The target was a DUF4304 domain-containing protein from Actinopolyspora, possibly a single domain of it: MGQAQDVLAEMLRDDVAPALRELGLKGSGKRYRLPSREYLAEIGIQSSLSSSSEWLKFTVNVSVIHRAGYKELRESRTHLPERPSPNTMYSTSCQWQQRLGKLVDGQDRWWVLDAEGESRQEVAADLVAAVRDAGLPALRARIEGAA

The starting binder was an antibody Fv: VH: EVQLQQSGAELVKPGASVKLSCTASGFNITSRSIHWVKQRPEQGLEWIGRIYAGDGNIKYDPKFQGKATITADTSSNTAYLQLSSLTSEDTAVYYCARGIWEKYWGQGTTLTVSS VL: DIVLTQSQKFMSTSVGDRVSVTCKASQNVANLLAWYQQKPGQSPKALIYSATRRFSGVPDRFTGSGSGTDFTLTISNVQSEDLAEYFCQQIYEYPLTFGGGTKLEIK

Modelled complex:
């Protein structure tokens, strides 16, 4: 029997990551970036803390961090990680973050996978479409607009 | 073919205990959770809890803690719901169902608690 | 606990009509809501998952919509076999909860 976490990992590795890389993103697993010198522009997958081996739910965060601004923030808040996560909001002074579902249609969205992987193909296709049609355009607008 | 076969109707006295069964065919209960749901006329459906026999994890609605005990026997591919200290409020149809969005349901077991 | 309220306990309609069953959640459940049909004397049957997606074999006249707290099951071109009670369910958090049900009568 597969565990739901194994299904998620396999889906991300085999179905999602290749498609996101075709769109110009770099990365693997739960973390993908749009290359930029000035910004850390990323897509992060966030699993629910209530996940079990039977099933899990996850959501997706879209995050743009101004690299110089984050470095400056770390000087005054020295406990912050050297590499920030797209799934954490650190400061609005240097970061914009939004849920992917809200970018798609204004509503929070979670995806569900079970240990047997029955919905895996549908979930992968929906996730890739949401990134292509909403997430990636938002990242591009933020790194180009320097807002 | 996926099926959930539930045990037959029960007529029991207040204060007793009863153990209802749900036997799966067409899948192994270690691969999906088995959920228990109570239905009384005019009061709708109440989720009691579930067991995922694959890792032994059990969840209950707090309202049924102490009333309900959910177990499974993987060798017989059967889940169980035990109800203790029965009262007239326990008179209901009890369903088992497979999975998080309950696509497959048993036929239901009618429990009547009567003096 | 997340309370799901189906404000209409009973609805009456005719073959060929369009009818909408509503479900309101006491807090945000995102898209993690399902709809069930229960015909008299039968076990519940799943119709819709993830708020908008039909299970295989469910006729396309059944449509789910909404997200967050406000959800709707719409039945277009109602058929006589749609005589049933309809329930919503959330899986956003434990305990899993159901709406109180809406009984649809066909004239």
């Amino acid at each position: 029997m597969g565990q739901a976490q194994d299904v998620l990992a396999e889906m991300l590795r085999d179905d999602v990551a290749p498609a996101l890389r075709e769109l110009g993103l770099k990365g693997s697993g739960k973390r993908y970036r749009l290359p930029s010198r000035e910004y850390l522009a990323e897509i992060g997958i966030q699993s629910s803390l209530s996940s079990s081996s039977e099933w899990l739910k996850f959501t997706v965060n879209v995050s743009v961090i101004h690299r110089a601004g984050y470095k400056e923030l770390r000087e005054s808040r020295t406990h912050l990680p050297e590499r920030p996560s797209p799934n954490t909001m650190y400061s609005t002074s240097c970061q914009w973050q939004q849920r992917l579902g809200k970018l798609v249609d204004g509503q929070d969205r979670w995806w569900v996978l079970d240990a047997e992987g029955e919905s895996r193909q549908e979930v992968a296709a929906d996730l890739v479409a949401a990134v292509r049609d909403a997430g990636l355009p938002a990242l591009r607008a933020r790194i180009e607009g320097a807002a | 073919e996926v099926q959930l076969q539930q045990s037959g109707a029960e007529l029991v006295k207040p204060g007793a205990s009863v153990k209802l069964s749900c036997t799966a065919s067409g899948f192994n209960i270690t691969s999906r959770s088995i959920h228990w749901v109570k239905q009384r006329p005019e009061q709708g459906l109440e989720w009691i809890g579930r067991i995922y026999a694959g890792d032994g994890n059990i969840k209950y609605d707090p309202k049924f803690q102490g009333k309900a005990t959910i177990t499974a026997d993987t060798s017989s591919n059967t889940a169980y719901l035990q109800l203790s200290s029965l009262t007239s409020e326990d008179t209901a149809v009890y369903y088992c169902a497979r999975g998080i969005w309950e696509k497959y349901w048993g036929q239901g077991t009618t429990l009547t608690v009567s003096s | 606990d997340i309370v799901l309220t189906q404000s209409q306990k009973f609805m009456s309609t005719s073959v060929g009509d369009r009818v909408s069953v509503t479900c309101k959640a006491s807090q945000n459940v995102a898209n993690l809501l399902a709809w069930y049909q229960q015909k008299p004397g039968q076990s519940p049957k799943a119709l819709i998952y993830s708020a908008t997606r039909r299970f295989s074999g469910v006729p396309d006249r059944f449509t789910g919509s909404g997200s967050g707290t406000d959800f709707t099951l719409t039945i277009s071109n109602v058929q006589s076999e749609d005589l049933a009670e309809y329930f919503c369910q959330q899986i956003y958090e434990y305990p899993l909860t159901f709406g109180g049900g809406t009984k649809l009568e066909i004239k």

Residues were numbered sequentially along each chain. The site on the target comprised a polar loop from Ser51 to Glu54, the strand residues Trp55, Lys57 and Val112, a loop from Gln107 to Trp110, and an acidic patch of Asp114, Glu116, Glu118 and Glu122. The heavy chain mainly met the polar loop and the acidic patch, while the light chain lay over Lys57 and the Trp110 loop. All structures and binding effects described here were computed predictions, and none was measured. Each candidate was built on, and compared with, the best design so far, termed the baseline.

## Heavy Ile100

The heavy mutation p.Ile100Met was predicted to bind far worse. This CDR-H3 isoleucine had rested against target Trp55, whereas the methionine candidate yielded no reliable pose. A compact, branched side chain may have suited the indole better than a long, flexible one.

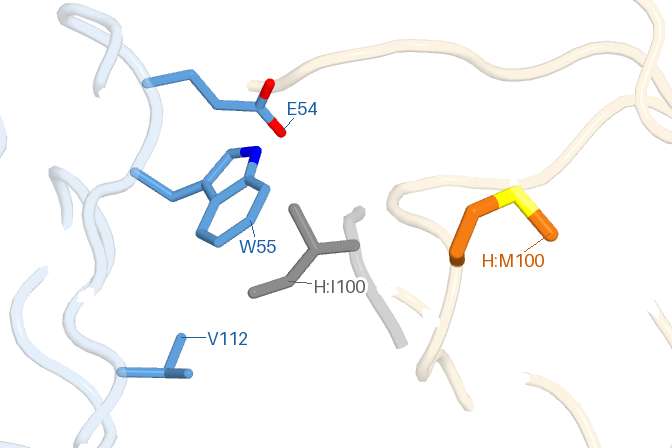
Heavy p.Ile100Met overlaid on the baseline pose near target Glu54, Trp55 and Val112, with the old side chain gray, the new one orange and target residues blue. Each close-up shows one of several predicted models, with close polar atoms joined by dashes; the text goes by what most predictions agree on, which may be fewer bonds.

## Light Tyr92

With light p.Tyr92Trp, in CDR-L3, the modelled interface improved greatly. Tyrosine had offered a backbone hydrogen bond to target Lys57. Tryptophan retained it and also packed against target Lys57 and Trp110, probably because its broader ring could cover both the lysine's aliphatic stem and the neighboring indole. Light Leu32 gained contact with target Val112, although light Arg53 lost its packing on target Glu122. This candidate became the baseline.

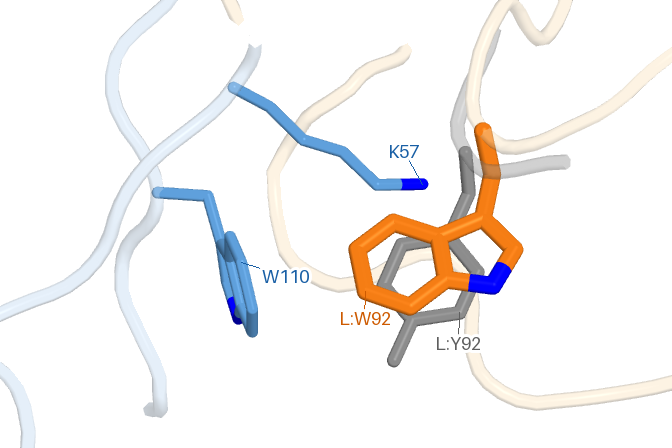
Light p.Tyr92Trp beside target Lys57 and Trp110.

## Heavy Asp55

Heavy p.Asp55Pro was computed to be strongly unfavorable. The CDR-H2 aspartate had hydrogen-bonded to both the side chain and the backbone of target Ser53, and with proline the complex could not be modelled confidently. Proline lacks a polar side chain and restricts the backbone, and either property could have been responsible.

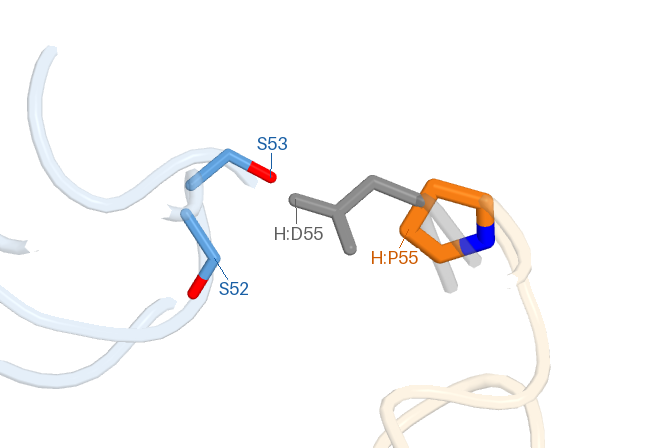
Heavy p.Asp55Pro overlaid on the baseline pose near target Ser52 and Ser53.

## Heavy Lys59

Predicted binding was improved by heavy p.Lys59Gln, in CDR-H2. Lysine and glutamine each formed a hydrogen bond with target Ser51, so the contacts did not explain the gain. A neutral amide may have been easier to accommodate near heavy Arg50 than another positive charge. The mutation was carried forward.

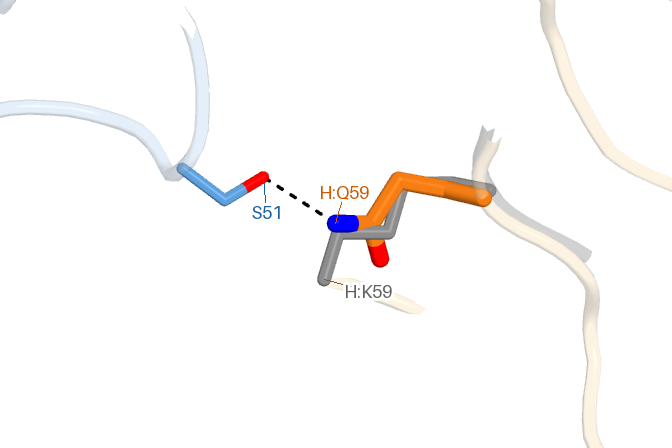
Heavy p.Lys59Gln beside target Ser51.

## Heavy Tyr52

The modelled interface deteriorated sharply with heavy p.Tyr52Met. The CDR-H2 tyrosine had hydrogen-bonded to target Gln3 and leaned on Glu54; methionine lay against Ser53 and Glu54 without that bond. Heavy Arg98 gained a salt bridge to target Glu118, but CDR-H1 lost the Arg32 bridge to target Asp114, the Ser33 backbone bond to target Glu54 and the Ser31 contact with target Glu116. The ring may therefore have helped to seat the adjacent loop.

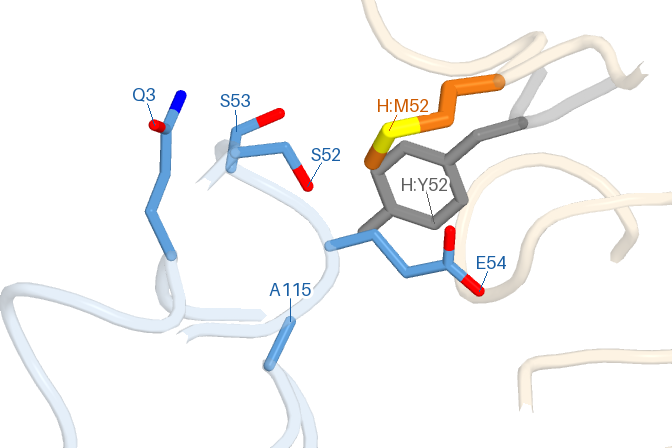
Heavy p.Tyr52Met among target Gln3, Ser52, Ser53, Glu54 and Ala115.

## Heavy Ser33

A candidate carrying heavy p.Ser33Phe, in CDR-H1, was predicted to bind much worse. Serine had engaged target Glu54 through side-chain and backbone hydrogen bonds, which gave way to phenylalanine packing on Ser53 and Glu54. Although heavy His35 picked up a bond to Glu54, heavy Arg32 lost its salt bridges to target Asp114 and Glu118. The bulky ring was presumably a poor partner for the carboxylate and disturbed its own loop.

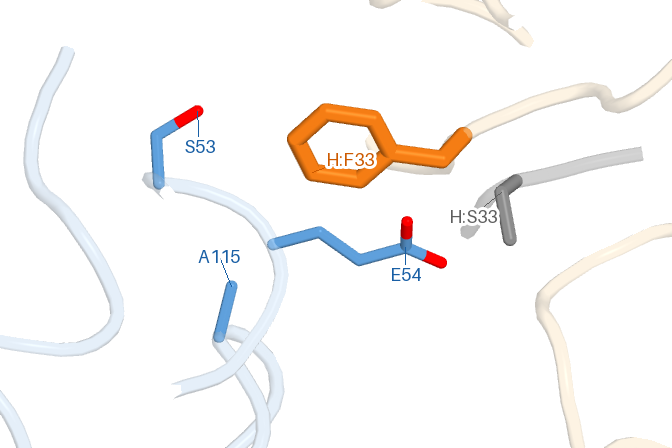
Heavy p.Ser33Phe near target Ser53, Glu54 and Ala115.

## Light Leu32

Light p.Leu32Tyr greatly reduced predicted binding. The CDR-L1 leucine had nestled against target Lys57 and Val112, and no dependable pose emerged for tyrosine. The space over these strand residues may have been too tight for a longer, rigid side chain with a polar tip.

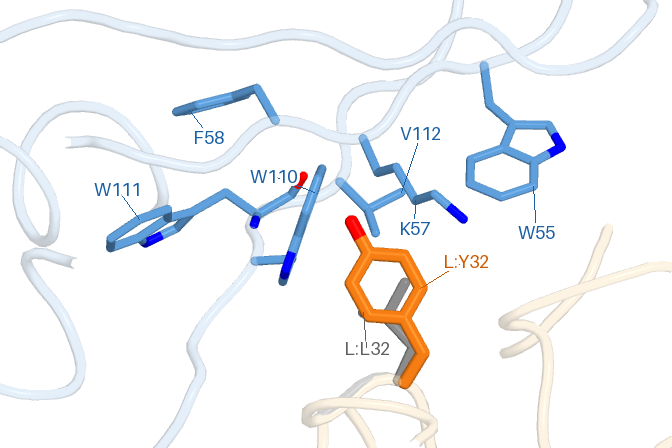
Light p.Leu32Tyr overlaid on the baseline pose near target Trp55, Lys57, Phe58, Trp110, Trp111 and Val112.

## Light Tyr94

In CDR-L3, light p.Tyr94Arg was computed to be highly unfavorable. Tyrosine had hydrogen-bonded to target Trp55, whereas arginine only grazed Ser50, Ser52 and Trp55. The backbone bond between heavy Ser33 and target Glu54 also disappeared. The mutation thus appeared to introduce a positive charge without providing it with a firm partner.

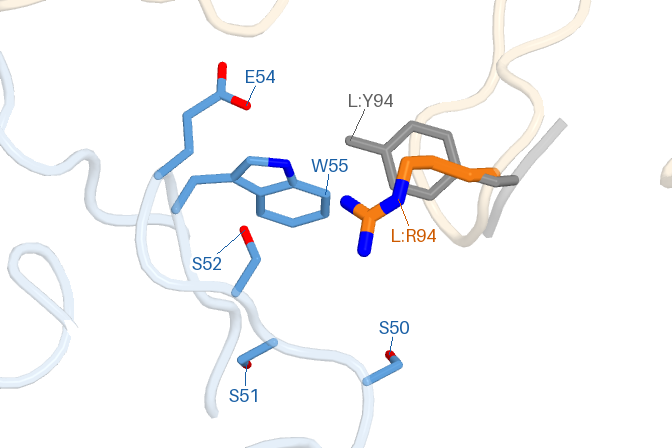
Light p.Tyr94Arg near target Ser50, Ser51, Ser52, Glu54 and Trp55.

## Heavy Arg50

Predicted binding was essentially unchanged by heavy p.Arg50Tyr. The CDR-H2 arginine had formed a salt bridge with target Glu54 and a hydrogen bond with Ser52, while tyrosine bonded to Ser51 instead. This suggested that the bridge was dispensable, at least when another polar contact to the loop replaced it. The baseline kept its arginine.

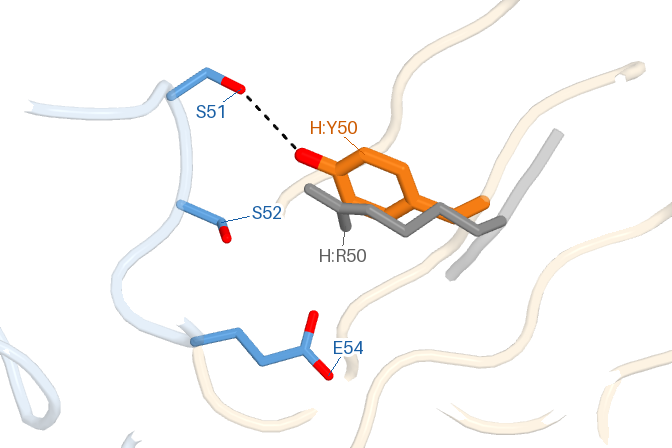
Heavy p.Arg50Tyr beside target Ser51, Ser52 and Glu54.

## Heavy Trp101

The heavy p.Trp101Ile candidate was predicted to bind far worse. In the baseline this CDR-H3 tryptophan only brushed target Val112, yet its replacement left the binder without a credible pose. So slight a contact could hardly account for the loss, and the indole may instead have supported the loop or the pairing of the chains.

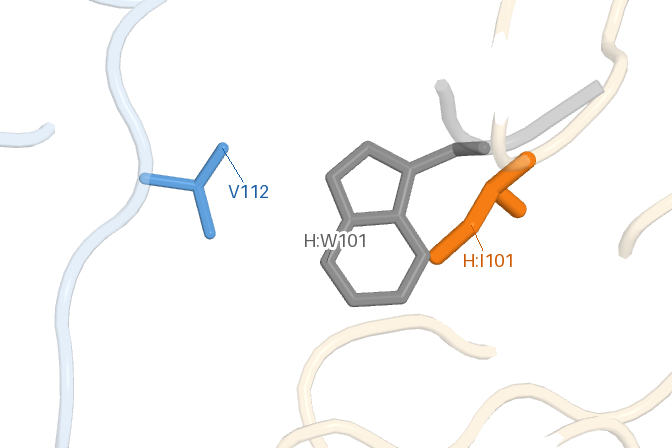
Heavy p.Trp101Ile overlaid on the baseline pose near target Val112.

## Light Ile91

Light p.Ile91Tyr, in CDR-L3, caused the modelled interface to deteriorate severely. Isoleucine had made glancing contact with target Trp55 and Val112, and tyrosine with Trp55 alone. The binder shifted, breaking the heavy Asp55 bond to the backbone of target Ser53 and the heavy Asn57 contact with target Ser52. Target Glu118 gained a salt bridge with heavy Arg98 but also came close to the like-charged heavy Glu102. The larger ring probably forced this repositioning.

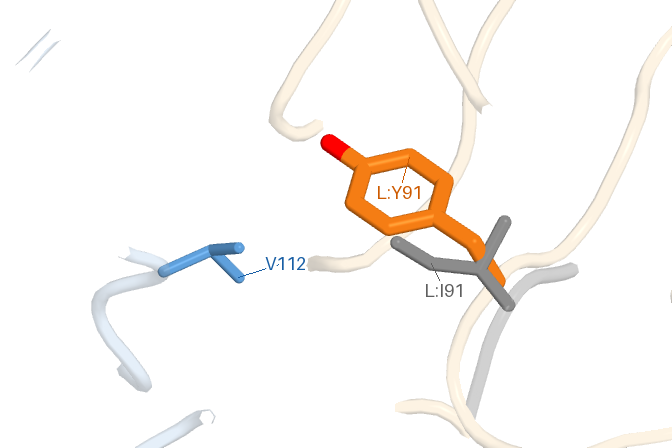
Light p.Ile91Tyr near target Val112.

## Heavy Tyr52 with arginine

Heavy p.Tyr52Arg was computed to be very unfavorable. Where tyrosine had bonded to target Gln3 and packed against Glu54, arginine gave no trustworthy model. As with methionine, a flexible chain apparently could not replace the ring, even with a charge complementary to Glu54.

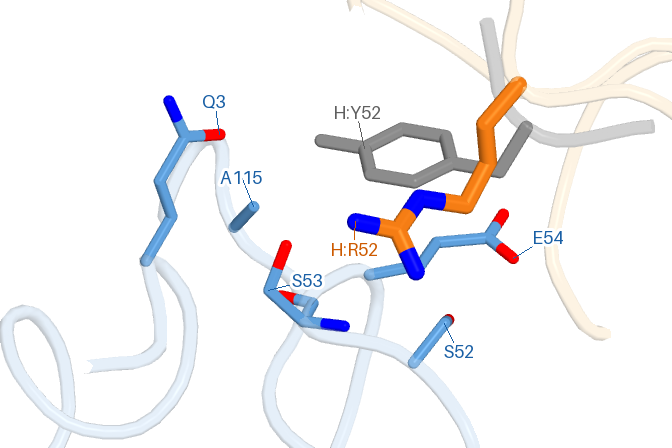
Heavy p.Tyr52Arg overlaid on the baseline pose near target Gln3, Ser52, Ser53, Glu54 and Ala115.

## Light Tyr94 with glutamate

The light p.Tyr94Glu candidate was predicted to bind better. The tyrosine's hydrogen bond to target Trp55 was exchanged for a glutamate bond to Ser51. Heavy Arg50 gave up its salt bridge with target Glu54 and also bonded to Ser51, heavy Tyr52 gained packing on target Ser52, and light Ser67 bonded to the backbone of target Asp108. The carboxylate, a good hydrogen-bond acceptor, seemed to organize contacts around the serine loop. This became the new baseline.

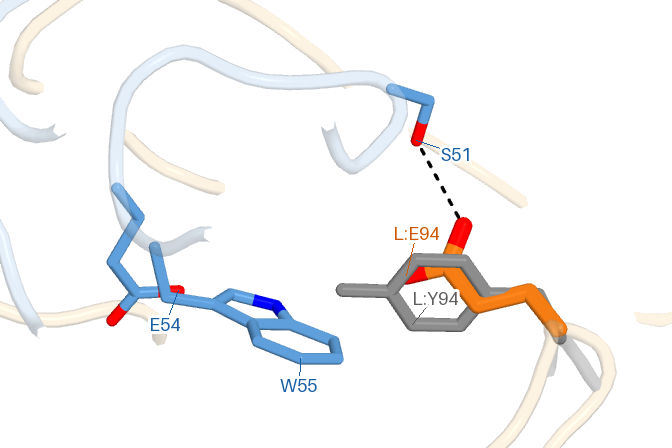
Light p.Tyr94Glu near target Ser51, Glu54 and Trp55.

## Light Glu94

Predicted binding fell steeply with light p.Glu94Ile. Glutamate had bonded to target Ser51, but isoleucine held no persistent contact with the target. The heavy Arg50 bond to Ser51 and the heavy Tyr52 packing on Ser52 were lost too, despite a salt bridge gained between light Arg53 and target Asp126. Taken together, the variants at this position suggested a need for a well-placed hydrogen bond.

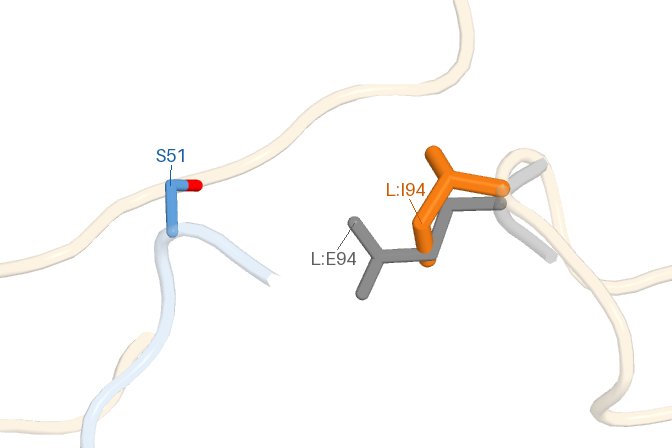
Light p.Glu94Ile near target Ser51.

## Heavy Tyr52 with tryptophan

With heavy p.Tyr52Trp, predicted binding was reduced. Tyrosine had by then settled against target Ser52 and Glu54; tryptophan instead met Ser53, Glu54 and Ala115, and light Arg53 gained a bridge to target Asp126. The penalty was milder than those of methionine and arginine on the earlier baseline, consistent with a preference for an aromatic ring of tyrosine's size. Tyrosine was retained.

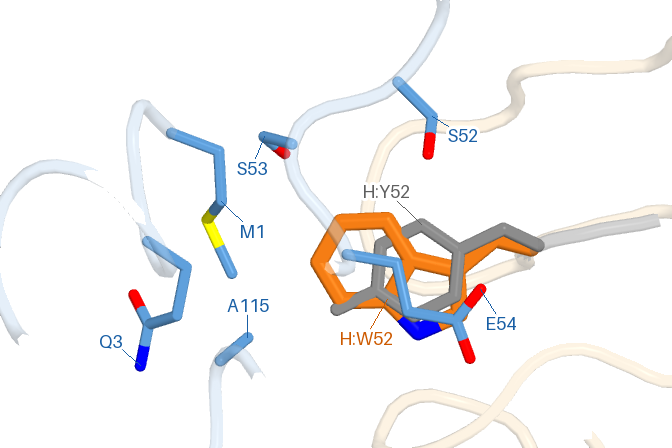
Heavy p.Tyr52Trp among target Met1, Gln3, Ser52, Ser53, Glu54 and Ala115.

## The resulting design and the target's preferences

The best design combined light p.Tyr92Trp, heavy p.Lys59Gln and light p.Tyr94Glu. It had a confidently modelled interface and was predicted to bind far better than the starting Fv.

Its sequence was: VH: EVQLQQSGAELVKPGASVKLSCTASGFNITSRSIHWVKQRPEQGLEWIGRIYAGDGNIQYDPKFQGKATITADTSSNTAYLQLSSLTSEDTAVYYCARGIWEKYWGQGTTLTVSS VL: DIVLTQSQKFMSTSVGDRVSVTCKASQNVANLLAWYQQKPGQSPKALIYSATRRFSGVPDRFTGSGSGTDFTLTISNVQSEDLAEYFCQQIWEEPLTFGGGTKLEIK

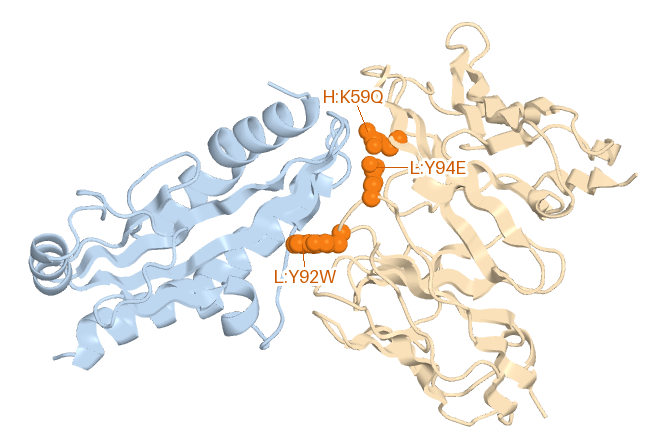
The final complex, with the target pale blue, the binder pale orange and the side chains that differ from the start shown as orange spheres.

Over the target's strands and Trp110, the predictions favored closely fitted hydrophobic side chains: a broad indole at light 92 against Lys57 and Trp110, leucine at light 32, and isoleucine at heavy 100 against Trp55. They also favored keeping light Ile91 and heavy Trp101, despite their sparse target contacts.

Along the Ser51 to Glu54 loop, they favored polar partners, namely serine at heavy 33, aspartate at heavy 55, glutamine over lysine at heavy 59 and glutamate at light 94, with a tyrosine ring at heavy 52. Heavy 50 tolerated arginine or tyrosine. The acidic patch was met by heavy Arg32 and light Arg53, although neither was varied.

The choices to avoid, according to the predictions, were bulky rings at heavy 33, light 32 and light 91, flexible chains at heavy 52 and 100, proline at heavy 55, and arginine or isoleucine at light 94. New salt bridges elsewhere did not make up for a disturbed fit along the serine loop.